The starting design is an antibody Fv that sits against a largely helical face of UPF0147 protein EF806_02545, from Euryarchaeota.

Target sequence: MMSTKEETIRECVDIIEKIIADASVPKNIRRVVGEVRSNILDESKDIPMRATMAISLLEEISSDSNMPLPTRTKIWEVISLLETISVD

Starting design: VH: EVQLVQSGPELKKPGASVKVSCKASGYNFTAYYMNWVRQAPGQGLEWMGWINPYDGKPTYADDFKGRFVFSLDTSVSTAYLQISSLKAEDTAVYYCERPPGGNNWGQGTLVTVSS VL: DIQVTQSPSSLSASVGDRVTITCITSTDISSYLNWYQQKPGKVPKLLISGASLLYPGVPSRFSGSGSGTDFTLTISSLQPEDVATYYCLQLYSGPLTFGQGTKVEIK

Folding the sequences together gives this model.
Amino acid sequence: MMSTKEETIRECVDIIEKIIADASVPKNIRRVVGEVRSNILDESKDIPMRATMAISLLEEISSDSNMPLPTRTKIWEVISLLETISVD
Amino acid sequence: EVQLVQSGPELKKPGASVKVSCKASGYNFTAYYMNWVRQAPGQGLEWMGWINPYDGKPTYADDFKGRFVFSLDTSVSTAYLQISSLKAEDTAVYYCERPPGGNNWGQGTLVTVSS
Amino acid sequence: DIQVTQSPSSLSASVGDRVTITCITSTDISSYLNWYQQKPGKVPKLLISGASLLYPGVPSRFSGSGSGTDFTLTISSLQPEDVATYYCLQLYSGPLTFGQGTKVEIK
């Protein structure tokens, strides 16, 4: 049985993969989001640490004024999910 | 822990002005837009607009262009809603909200405009 | 601007009933639609994001479906604590648009 935190990680990865696959998303944003995916899936760290690091990376690209609103919404959704698992 | 704490209720006369504050904590303030949402008594939610704290640029829904001004002070992680020339129809609860809207709503500020 | 038409405006149902609320948008918004619950005297809470993604901690009796222009919130078995007003919100393009709300009551 998958934990609630593991379910949340899978949901985050699903959203992230949609961003990466969307050719209308600027390449620099897709690259950073790819790094976020790798970070979230890195089992050498506990889940709260992965979430905290992923949030930090996503916040860096959130200041990009060229980000389309749909992409920005997905990034904020991922951050909101990660915030629920970033605490013990 | 993300928190949005709004200023207390206001009782104003028509023609006055009010400034509602929304103090944010527990997150990187400049990384997220701040939404403002109005709810008149017994009515639904209305999106008023947002402000981008990175560049300070507000965007207003059509019905809120004019007397409604969004601003912010990034040094204290606080967003503001100012309403000038208050009318009775401005009586409402005003919420700040960090999108995409999870549990990141302010508690709301009741503004009552009465003669 | 994207229009959002939410229906019904109110409904009354018995505990255990299946409840369905719909939002229809004037243009294709892909899956950029959220559902919120607002209990009397409380701030809104997110139930579902991205049309179908259940927010953590929300009971599994809530589900969302749809894409494009037609969206549905379903409560599979209505409980007394589900008495609230429900809103959808389109987040595809500004200005953002709430549905008019659906007040759910127990008869």
């Amino acid at each position: 049985m998958m934990s609630t935190k593991e379910e949340t990680i899978r949901e985050c990865v699903d959203i992230i993969e949609k961003i990466i696959a969307d050719a209308s998303v600027p390449k620099n944003i897709r690259r950073v989001v790819g790094e976020v995916r790798s970070n979230i899936l890195d089992e050498s760290k506990d889940i709260p640490m992965r979430a905290t690091m992923a949030i930090s990376l996503l916040e860096e690209i959130s200041s990009d004024s060229n980000m389309p609103l749909p992409t920005r919404t997905k990034i904020w959704e991922v951050i909101s999910l990660l915030e629920t698992i970033s605490v013990d | 822990e993300v928190q949005l704490v709004q200023s207390g209720p206001e009782l104003k006369k028509p023609g006055a002005s009010v400034k509602v504050s929304c103090k944010a904590s527990g997150y990187n303030f400049t990384a997220y837009y701040m939404n403002w949402v109005r709810q008149a008594p017994g009515q639904g939610l209305e999106w008023m607009g947002w402000i981008n704290p990175y560049d300070g640029k507000p965007t207003y829904a059509d019905d809120f262009k004019g007397r409604f001004v969004f601003s912010l002070d990034t040094s204290v992680s606080t967003a503001y809603l100012q309403i000038s020339s208050l009318k009775a129809e401005d009586t409402a609860v005003y919420y700040c909200e960090r999108p995409p809207g999870g549990n990141n709503w302010g508690q709301g500020t009741l503004v009552t405009v009465s003669s | 601007d994207i229009q959002v038409t939410q229906s019904p405006s109110s409904l009354s149902a018995s505990v255990g009933d299946r409840v369905t609320i719909t939002c229809i948008t004037s243009t294709d918004i892909s899956s950029y639609l959220n559902w919120y619950q607002q209990k009397p005297g409380k701030v809104p809470k997110l139930l579902i994001s991205g049309a179908s993604l259940l927010y953590p901690g929300v009971p599994s009796r809530f589900s969302g479906s749809g894409s494009g222009t037609d969206f549905t919130l379903t409560i599979s078995s209505l409980q007394p604590e589900d008495v609230a007003t429900y809103y959808c919100l389109q987040l595809y393009s500004g200005p953002l648009t709430f549905g008019q709300g659906t007040k759910v009551e127990i008869k």

Binder residues carry H: for the heavy chain or L: for the light, numbered sequentially along each chain; target residues have no prefix. All structures here are computational predictions, and every outcome comes from scoring their interfaces, not from measurement.

H:Tyr32, H:Tyr33, H:Pro99 and H:Pro100 gather around the target's Trp76, while H:Arg98 forms a salt bridge with Glu83. The light chain covers Pro70, Thr73 and Lys74 and extends to Leu81 and Thr84.

## Candidate 1: Two arginines

What happens when two tyrosines become arginines, through H:p.Tyr32Arg and L:p.Tyr55Arg?

Prediction: Computed binding goes down sharply. In CDR-H1, H:Arg32 reaches Ser80 and Glu83 but gives up the tyrosine's hydrogen bond to Glu59 and its packing against Ile79. In CDR-L2, L:Arg55 touches Leu81 instead of Thr84. The new salt bridge with Glu83 apparently cannot repay the loss of two rings.

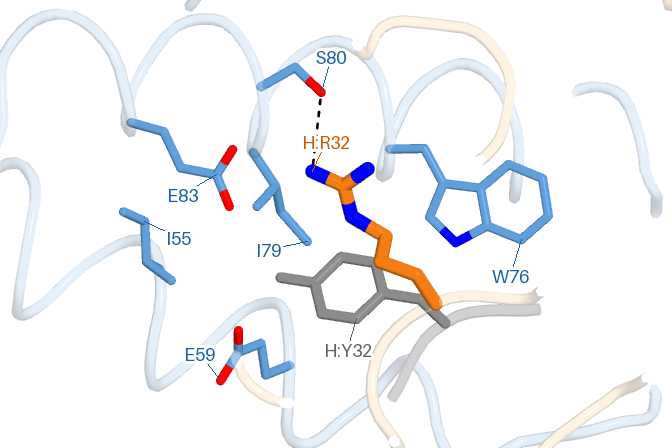
H:p.Tyr32Arg, old side chain gray and new orange, with the target's Glu59, Trp76, Ser80 and Glu83 in blue. The close-ups each come from a single predicted structure, whose polar contacts are dashed; the discussion ignores those that don't recur across predictions.

## Candidate 2: Small hydroxyl groups

How do H:p.Pro99Thr in CDR-H3 and L:p.Tyr55Ser fare?

Prediction: Computed binding goes far down. The original rings rest on Trp76 and Thr84, respectively. Small polar groups may cover these poorly, but the candidate cannot be placed reliably, so its contacts are unknown.

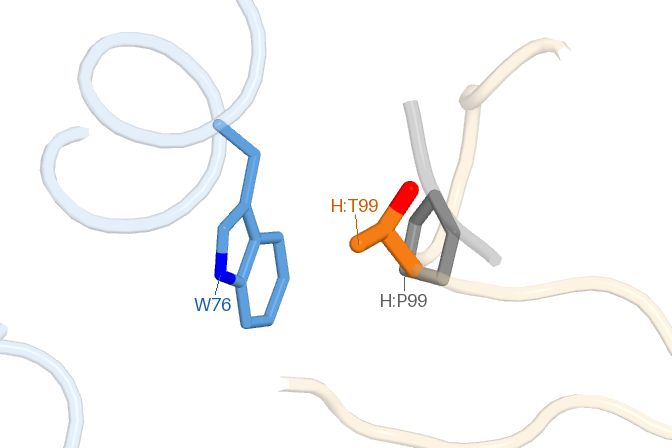
H:p.Pro99Thr beside the target's Trp76.

## Candidate 3: Two prolines

What follows from replacing a proline in each chain, with H:p.Pro100Lys and L:p.Pro56Leu?

Prediction: Computed binding goes down steeply. H:Pro100 lies against Trp76, and L:Pro56 against Leu81 and Thr84. Their rigidity may help shape the loops, though no dependable model of the new complex confirms this.

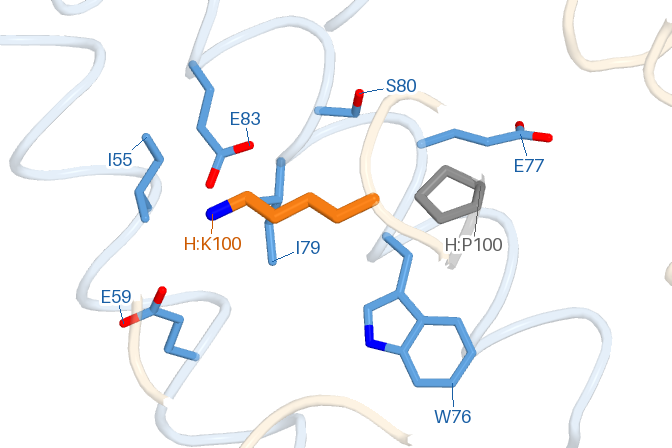
H:p.Pro100Lys laid onto the earlier pose, near Trp76, Ile79 and Ser80.

## Candidate 4: A hydroxyl and a branch

Do changes as conservative as H:p.Tyr33Phe and L:p.Leu96Ile register?

Prediction: Computed binding goes up, and this becomes the current lead. H:Phe33 loses the hydrogen bond to Arg72 but still packs against Arg72 and Trp76, and adds Ser63. The ring thus seems more useful than the hydroxyl. L:Ile96 only grazes Leu69, as leucine does, but its share cannot be separated out.

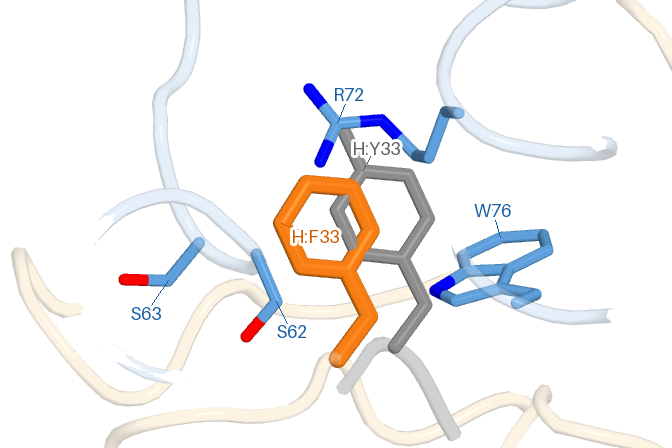
H:p.Tyr33Phe with Ser63, Arg72 and Trp76.

## Candidate 5: Tyrosine and arginine

What if H:p.Phe33Tyr puts the hydroxyl back, alongside L:p.Tyr55Arg?

Prediction: Computed binding goes down by a wide margin. H:Tyr33 regains its hydrogen bond to Arg72 and loses Ser63. L:Arg55 bonds to Ser80 and touches Leu81, but again leaves Thr84. Added hydrogen bonds seem a poor trade for that packing.

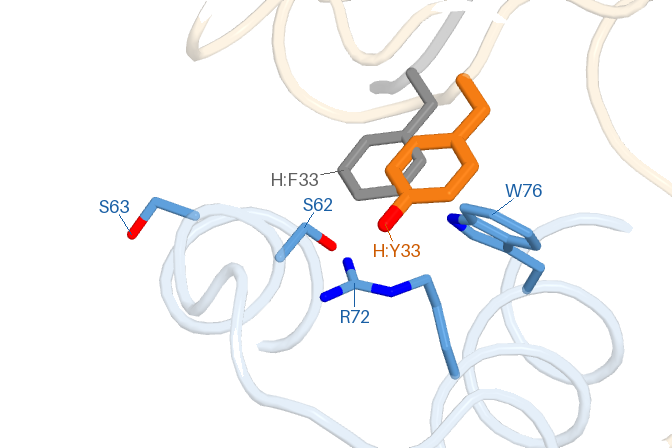
H:p.Phe33Tyr among Ser63, Arg72 and Trp76.

## Candidate 6: An acid in CDR-L1

Which way do L:p.Tyr32Glu and L:p.Ser93Leu move things?

Prediction: Computed binding goes down. L:Glu32 forms a salt bridge with Lys74 and a hydrogen bond to Thr73, but lacks the tyrosine's packing on both. The backbone of L:Leu91 also loses its bond to Thr73, while L:Leu93, like the serine, hardly reaches Leu69. A broad ring probably suits this patch better than a charge.

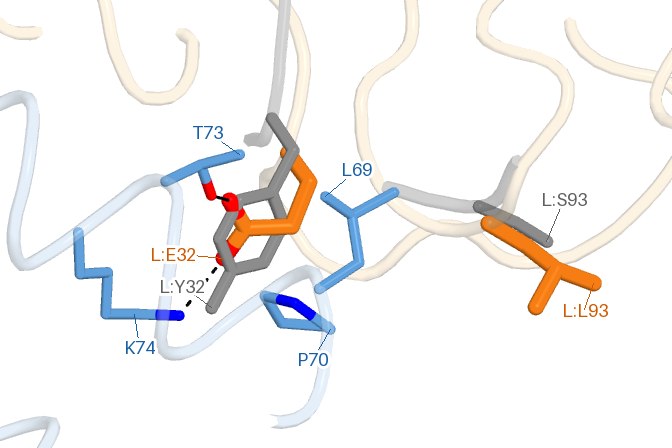
L:p.Tyr32Glu and L:p.Ser93Leu with Leu69, Pro70, Thr73 and Lys74.

## Candidate 7: Both third loops

What comes of pairing H:p.Gly101Glu in CDR-H3 with L:p.Leu91Met in CDR-L3?

Prediction: Computed binding goes down heavily, and the binder's placement becomes uncertain. In the current lead, L:Leu91 holds Thr73 through packing and a backbone hydrogen bond. H:Gly101 has no consistent target contact, so any cost there might involve loop shape or added charge.

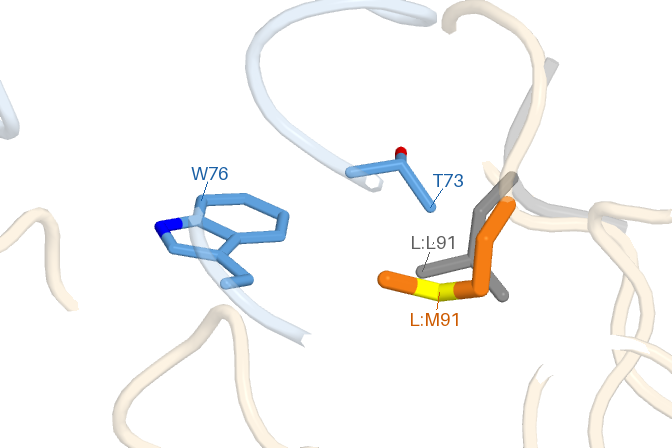
L:p.Leu91Met overlaid on the earlier pose, beside Thr73 and Trp76.

## Candidate 8: Both second loops

And how about H:p.Asn52Lys in CDR-H2 with L:p.Leu53Asn in CDR-L2?

Prediction: Here computed binding goes far down. The changes put at risk a hydrogen bond from H:Asn52 to the Ser63 backbone and the packing of L:Leu53 against Glu11 and Leu81. Without a trustworthy new pose, the cause remains open.

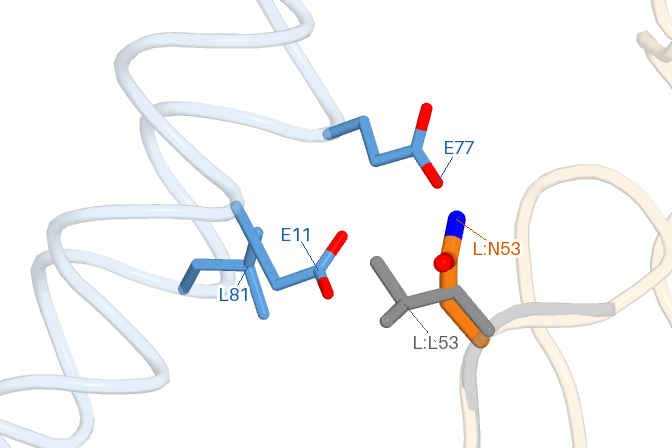
L:p.Leu53Asn set onto the earlier pose, near Glu11, Glu77 and Leu81.

## Candidate 9: Tryptophan and isoleucine

How does the interface respond to L:p.Gly50Trp and L:p.Leu91Ile?

Prediction: Computed binding goes down sharply. Where glycine just brushes Glu77, L:Trp50 reaches Ile15 and Lys74. L:Ile91 still touches Thr73 but loses the backbone hydrogen bond. Either the bulky indole or isoleucine's branch near the backbone could be shifting the light chain.

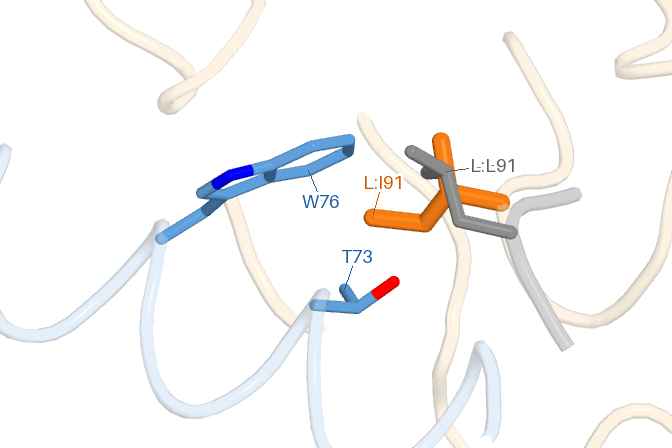
L:p.Leu91Ile next to Thr73 and Trp76.

## Candidate 10: Three loops

What do H:p.Gly101Asp, L:p.Tyr32Val and L:p.Leu91Gly do together?

Prediction: Computed binding goes down a long way, with no reliable pose to inspect. L:Tyr32 and L:Leu91 between them cover Pro70, Thr73 and Lys74, so shrinking both plausibly leaves that patch poorly packed.

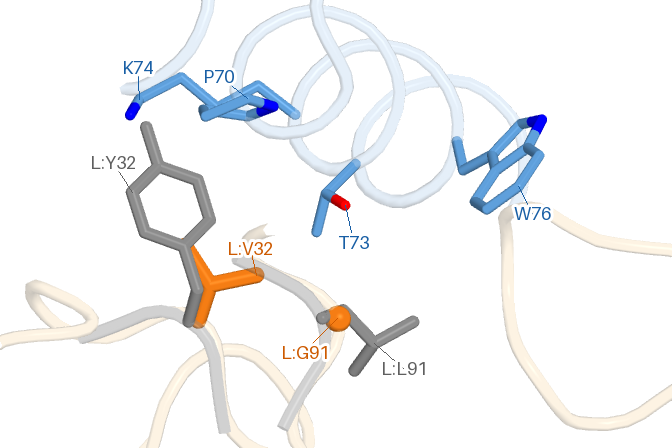
L:p.Tyr32Val and L:p.Leu91Gly placed on the earlier pose, with Pro70, Thr73 and Lys74.

## Candidate 11: Nonpolar side chains

Where do H:p.Asp55Phe, L:p.Gly50Val and L:p.Leu91Ala take the design?

Prediction: Computed binding goes steeply down. H:Asp55 and L:Gly50 only skim Ser65 and Glu77, and the new contacts cannot be established. Replacing L:Leu91 is a recurring suspect, although it never changes alone.

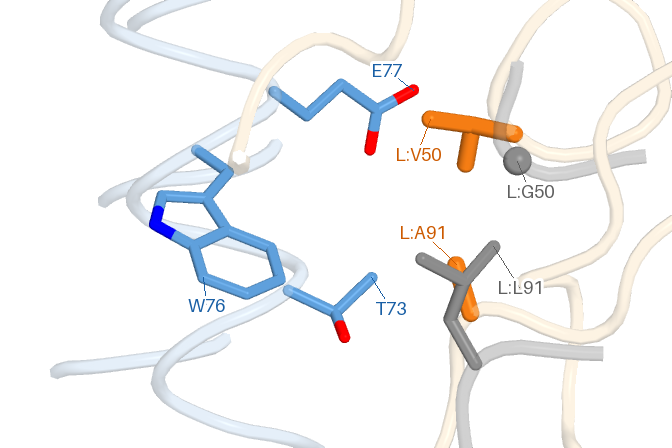
L:p.Leu91Ala and L:p.Gly50Val superimposed on the earlier pose, near Thr73, Trp76 and Glu77.

## Candidate 12: Phenylalanine and leucine

What is the effect of L:p.Tyr55Phe with L:p.Gly94Leu?

Prediction: Computed binding goes up, and both changes join the current lead. Unlike arginine, L:Phe55 keeps a ring against Thr84, and it also meets Ser80. In CDR-L3, L:Leu94 packs against Leu69, which glycine scarcely reaches. The added packing appears to outweigh a lost hydrogen bond between L:Tyr32 and Lys74.

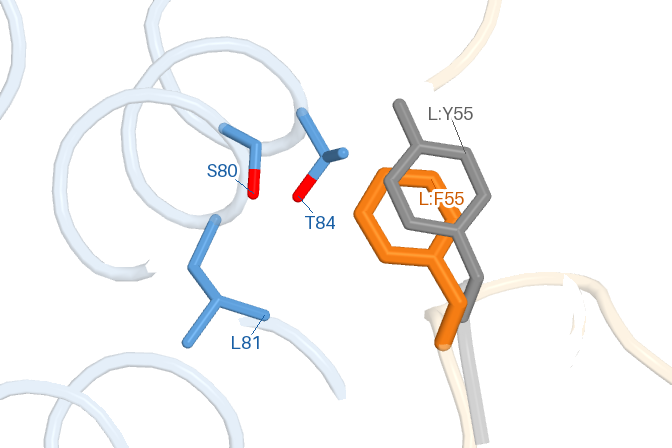
L:p.Tyr55Phe with Ser80, Leu81 and Thr84.

## Candidate 13: Around the target's tryptophan

How does H:p.Phe33Tyr do in the company of H:p.Pro100Ala?

Prediction: With this pair, computed binding goes down. H:Tyr33 keeps the ring's contacts and bonds to Arg72. H:Ala100 retains Trp76 and Ile79 but swaps packing on Ser80 for a backbone hydrogen bond. The cost may lie in taking a hydroxyl out of water, or in losing proline's rigidity.

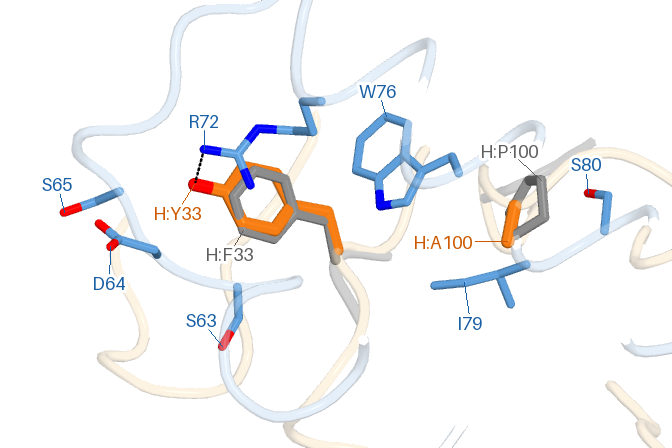
H:p.Phe33Tyr and H:p.Pro100Ala with Ser63, Arg72, Trp76 and Ser80.

## Candidate 14: Histidine and two acids

What would you expect from H:p.Phe33His, H:p.Asn52Glu and L:p.Ser31Asp?

Prediction: Computed binding goes up, making this the current lead. Where serine has no stable partner, L:Asp31 forms salt bridges with Lys18 and Lys74. H:His33 keeps a ring against Arg72 and Trp76, though both heavy-chain positions lose Ser63. Elsewhere, H:Tyr54 picks up Ser63, L:Leu53 reaches Ile15, and the L:Gly50 backbone bonds to Glu77. The charge pairing is a likely contributor, but it is not isolated.

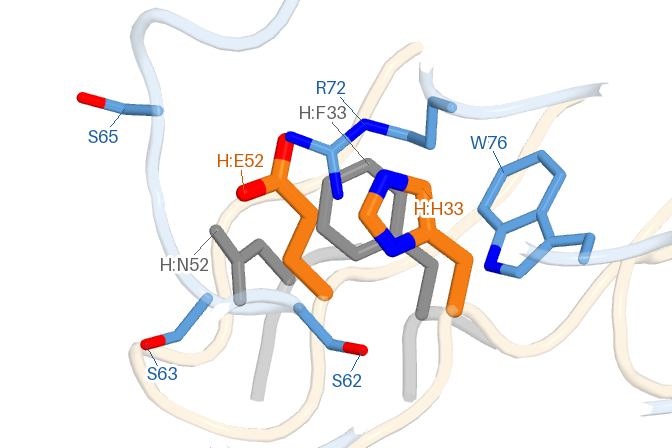
H:p.Phe33His and H:p.Asn52Glu near Ser63, Arg72 and Trp76.

## Candidate 15: Long charged side chains

Suppose H:p.Tyr32Arg comes with L:p.Asp31Glu: what then?

Prediction: Computed binding goes down. L:Glu31 preserves both salt bridges, although L:Leu53 trades Ile15 for Glu77. H:Arg32 again leaves Glu59 and Ile79 for Ser80 and Glu83, which suggests the missing tyrosine is the larger cost.

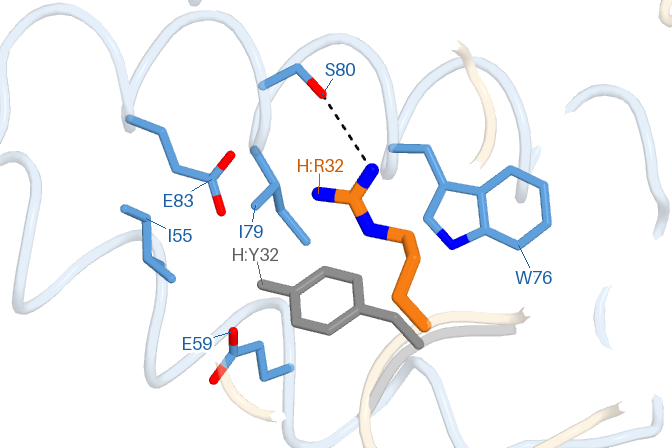
H:p.Tyr32Arg among Glu59, Trp76, Ile79, Ser80 and Glu83.

## Candidate 16: Two aromatic rings

How do L:p.Asp31Phe and L:p.Ser93Tyr compare with the current lead?

Prediction: Down goes computed binding. L:Phe31 rests on Lys74 but cannot form the salt bridges, and L:Tyr93 remains at the fringe of Leu69. L:Tyr32 recovers its bond to Lys74, while L:Leu53 loses Ile15. The lysine pair seems to prefer an acid.

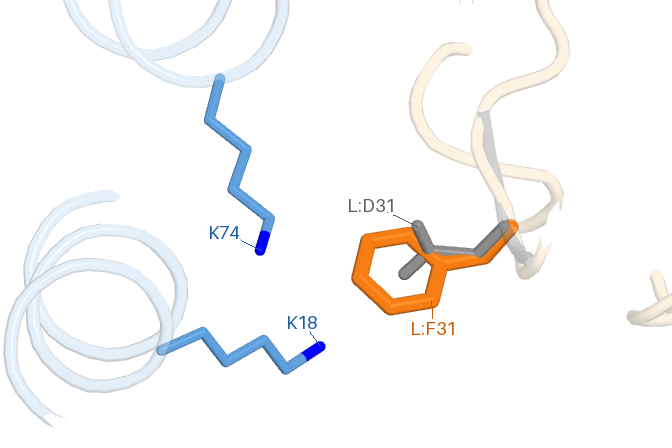
L:p.Asp31Phe beside Lys18 and Lys74.

## The design and its target

The best design overall is candidate 14, with computed binding far above the start. It carries H:p.Tyr33His, H:p.Asn52Glu, L:p.Ser31Asp, L:p.Tyr55Phe, L:p.Gly94Leu and L:p.Leu96Ile, and its interface is predicted with confidence.

Final design: VH: EVQLVQSGPELKKPGASVKVSCKASGYNFTAYHMNWVRQAPGQGLEWMGWIEPYDGKPTYADDFKGRFVFSLDTSVSTAYLQISSLKAEDTAVYYCERPPGGNNWGQGTLVTVSS VL: DIQVTQSPSSLSASVGDRVTITCITSTDISDYLNWYQQKPGKVPKLLISGASLLFPGVPSRFSGSGSGTDFTLTISSLQPEDVATYYCLQLYSLPITFGQGTKVEIK

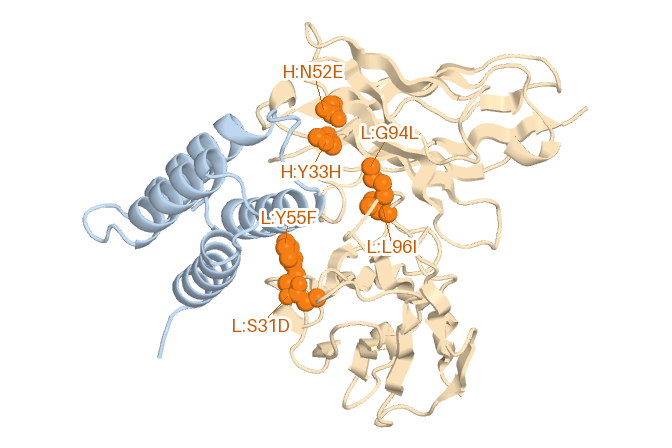
The whole final complex, target pale blue and binder pale orange, with side chains that differ from the start as orange spheres.

What does this target want from a binder? Since changes always come in groups, each preference is an inference. The predictions favor rings around Trp76: prolines at H:99 and H:100, and histidine or phenylalanine at H:33. Nearby, H:Tyr32 holds Glu59 and Ile79, and H:Arg98 pairs with Glu83. On the light chain, they favor an acid at L:31 facing Lys18 and Lys74, L:Tyr32 and L:Leu91 over Thr73, and nonpolar packing from L:Leu53, L:Phe55, L:Pro56 and L:Leu94.

They argue against trading the rings at H:32, L:32 or L:55 for charges, replacing the interface prolines or L:Leu91, and enlarging L:Gly50. New salt bridges look most useful where they add to the existing packing without displacing it.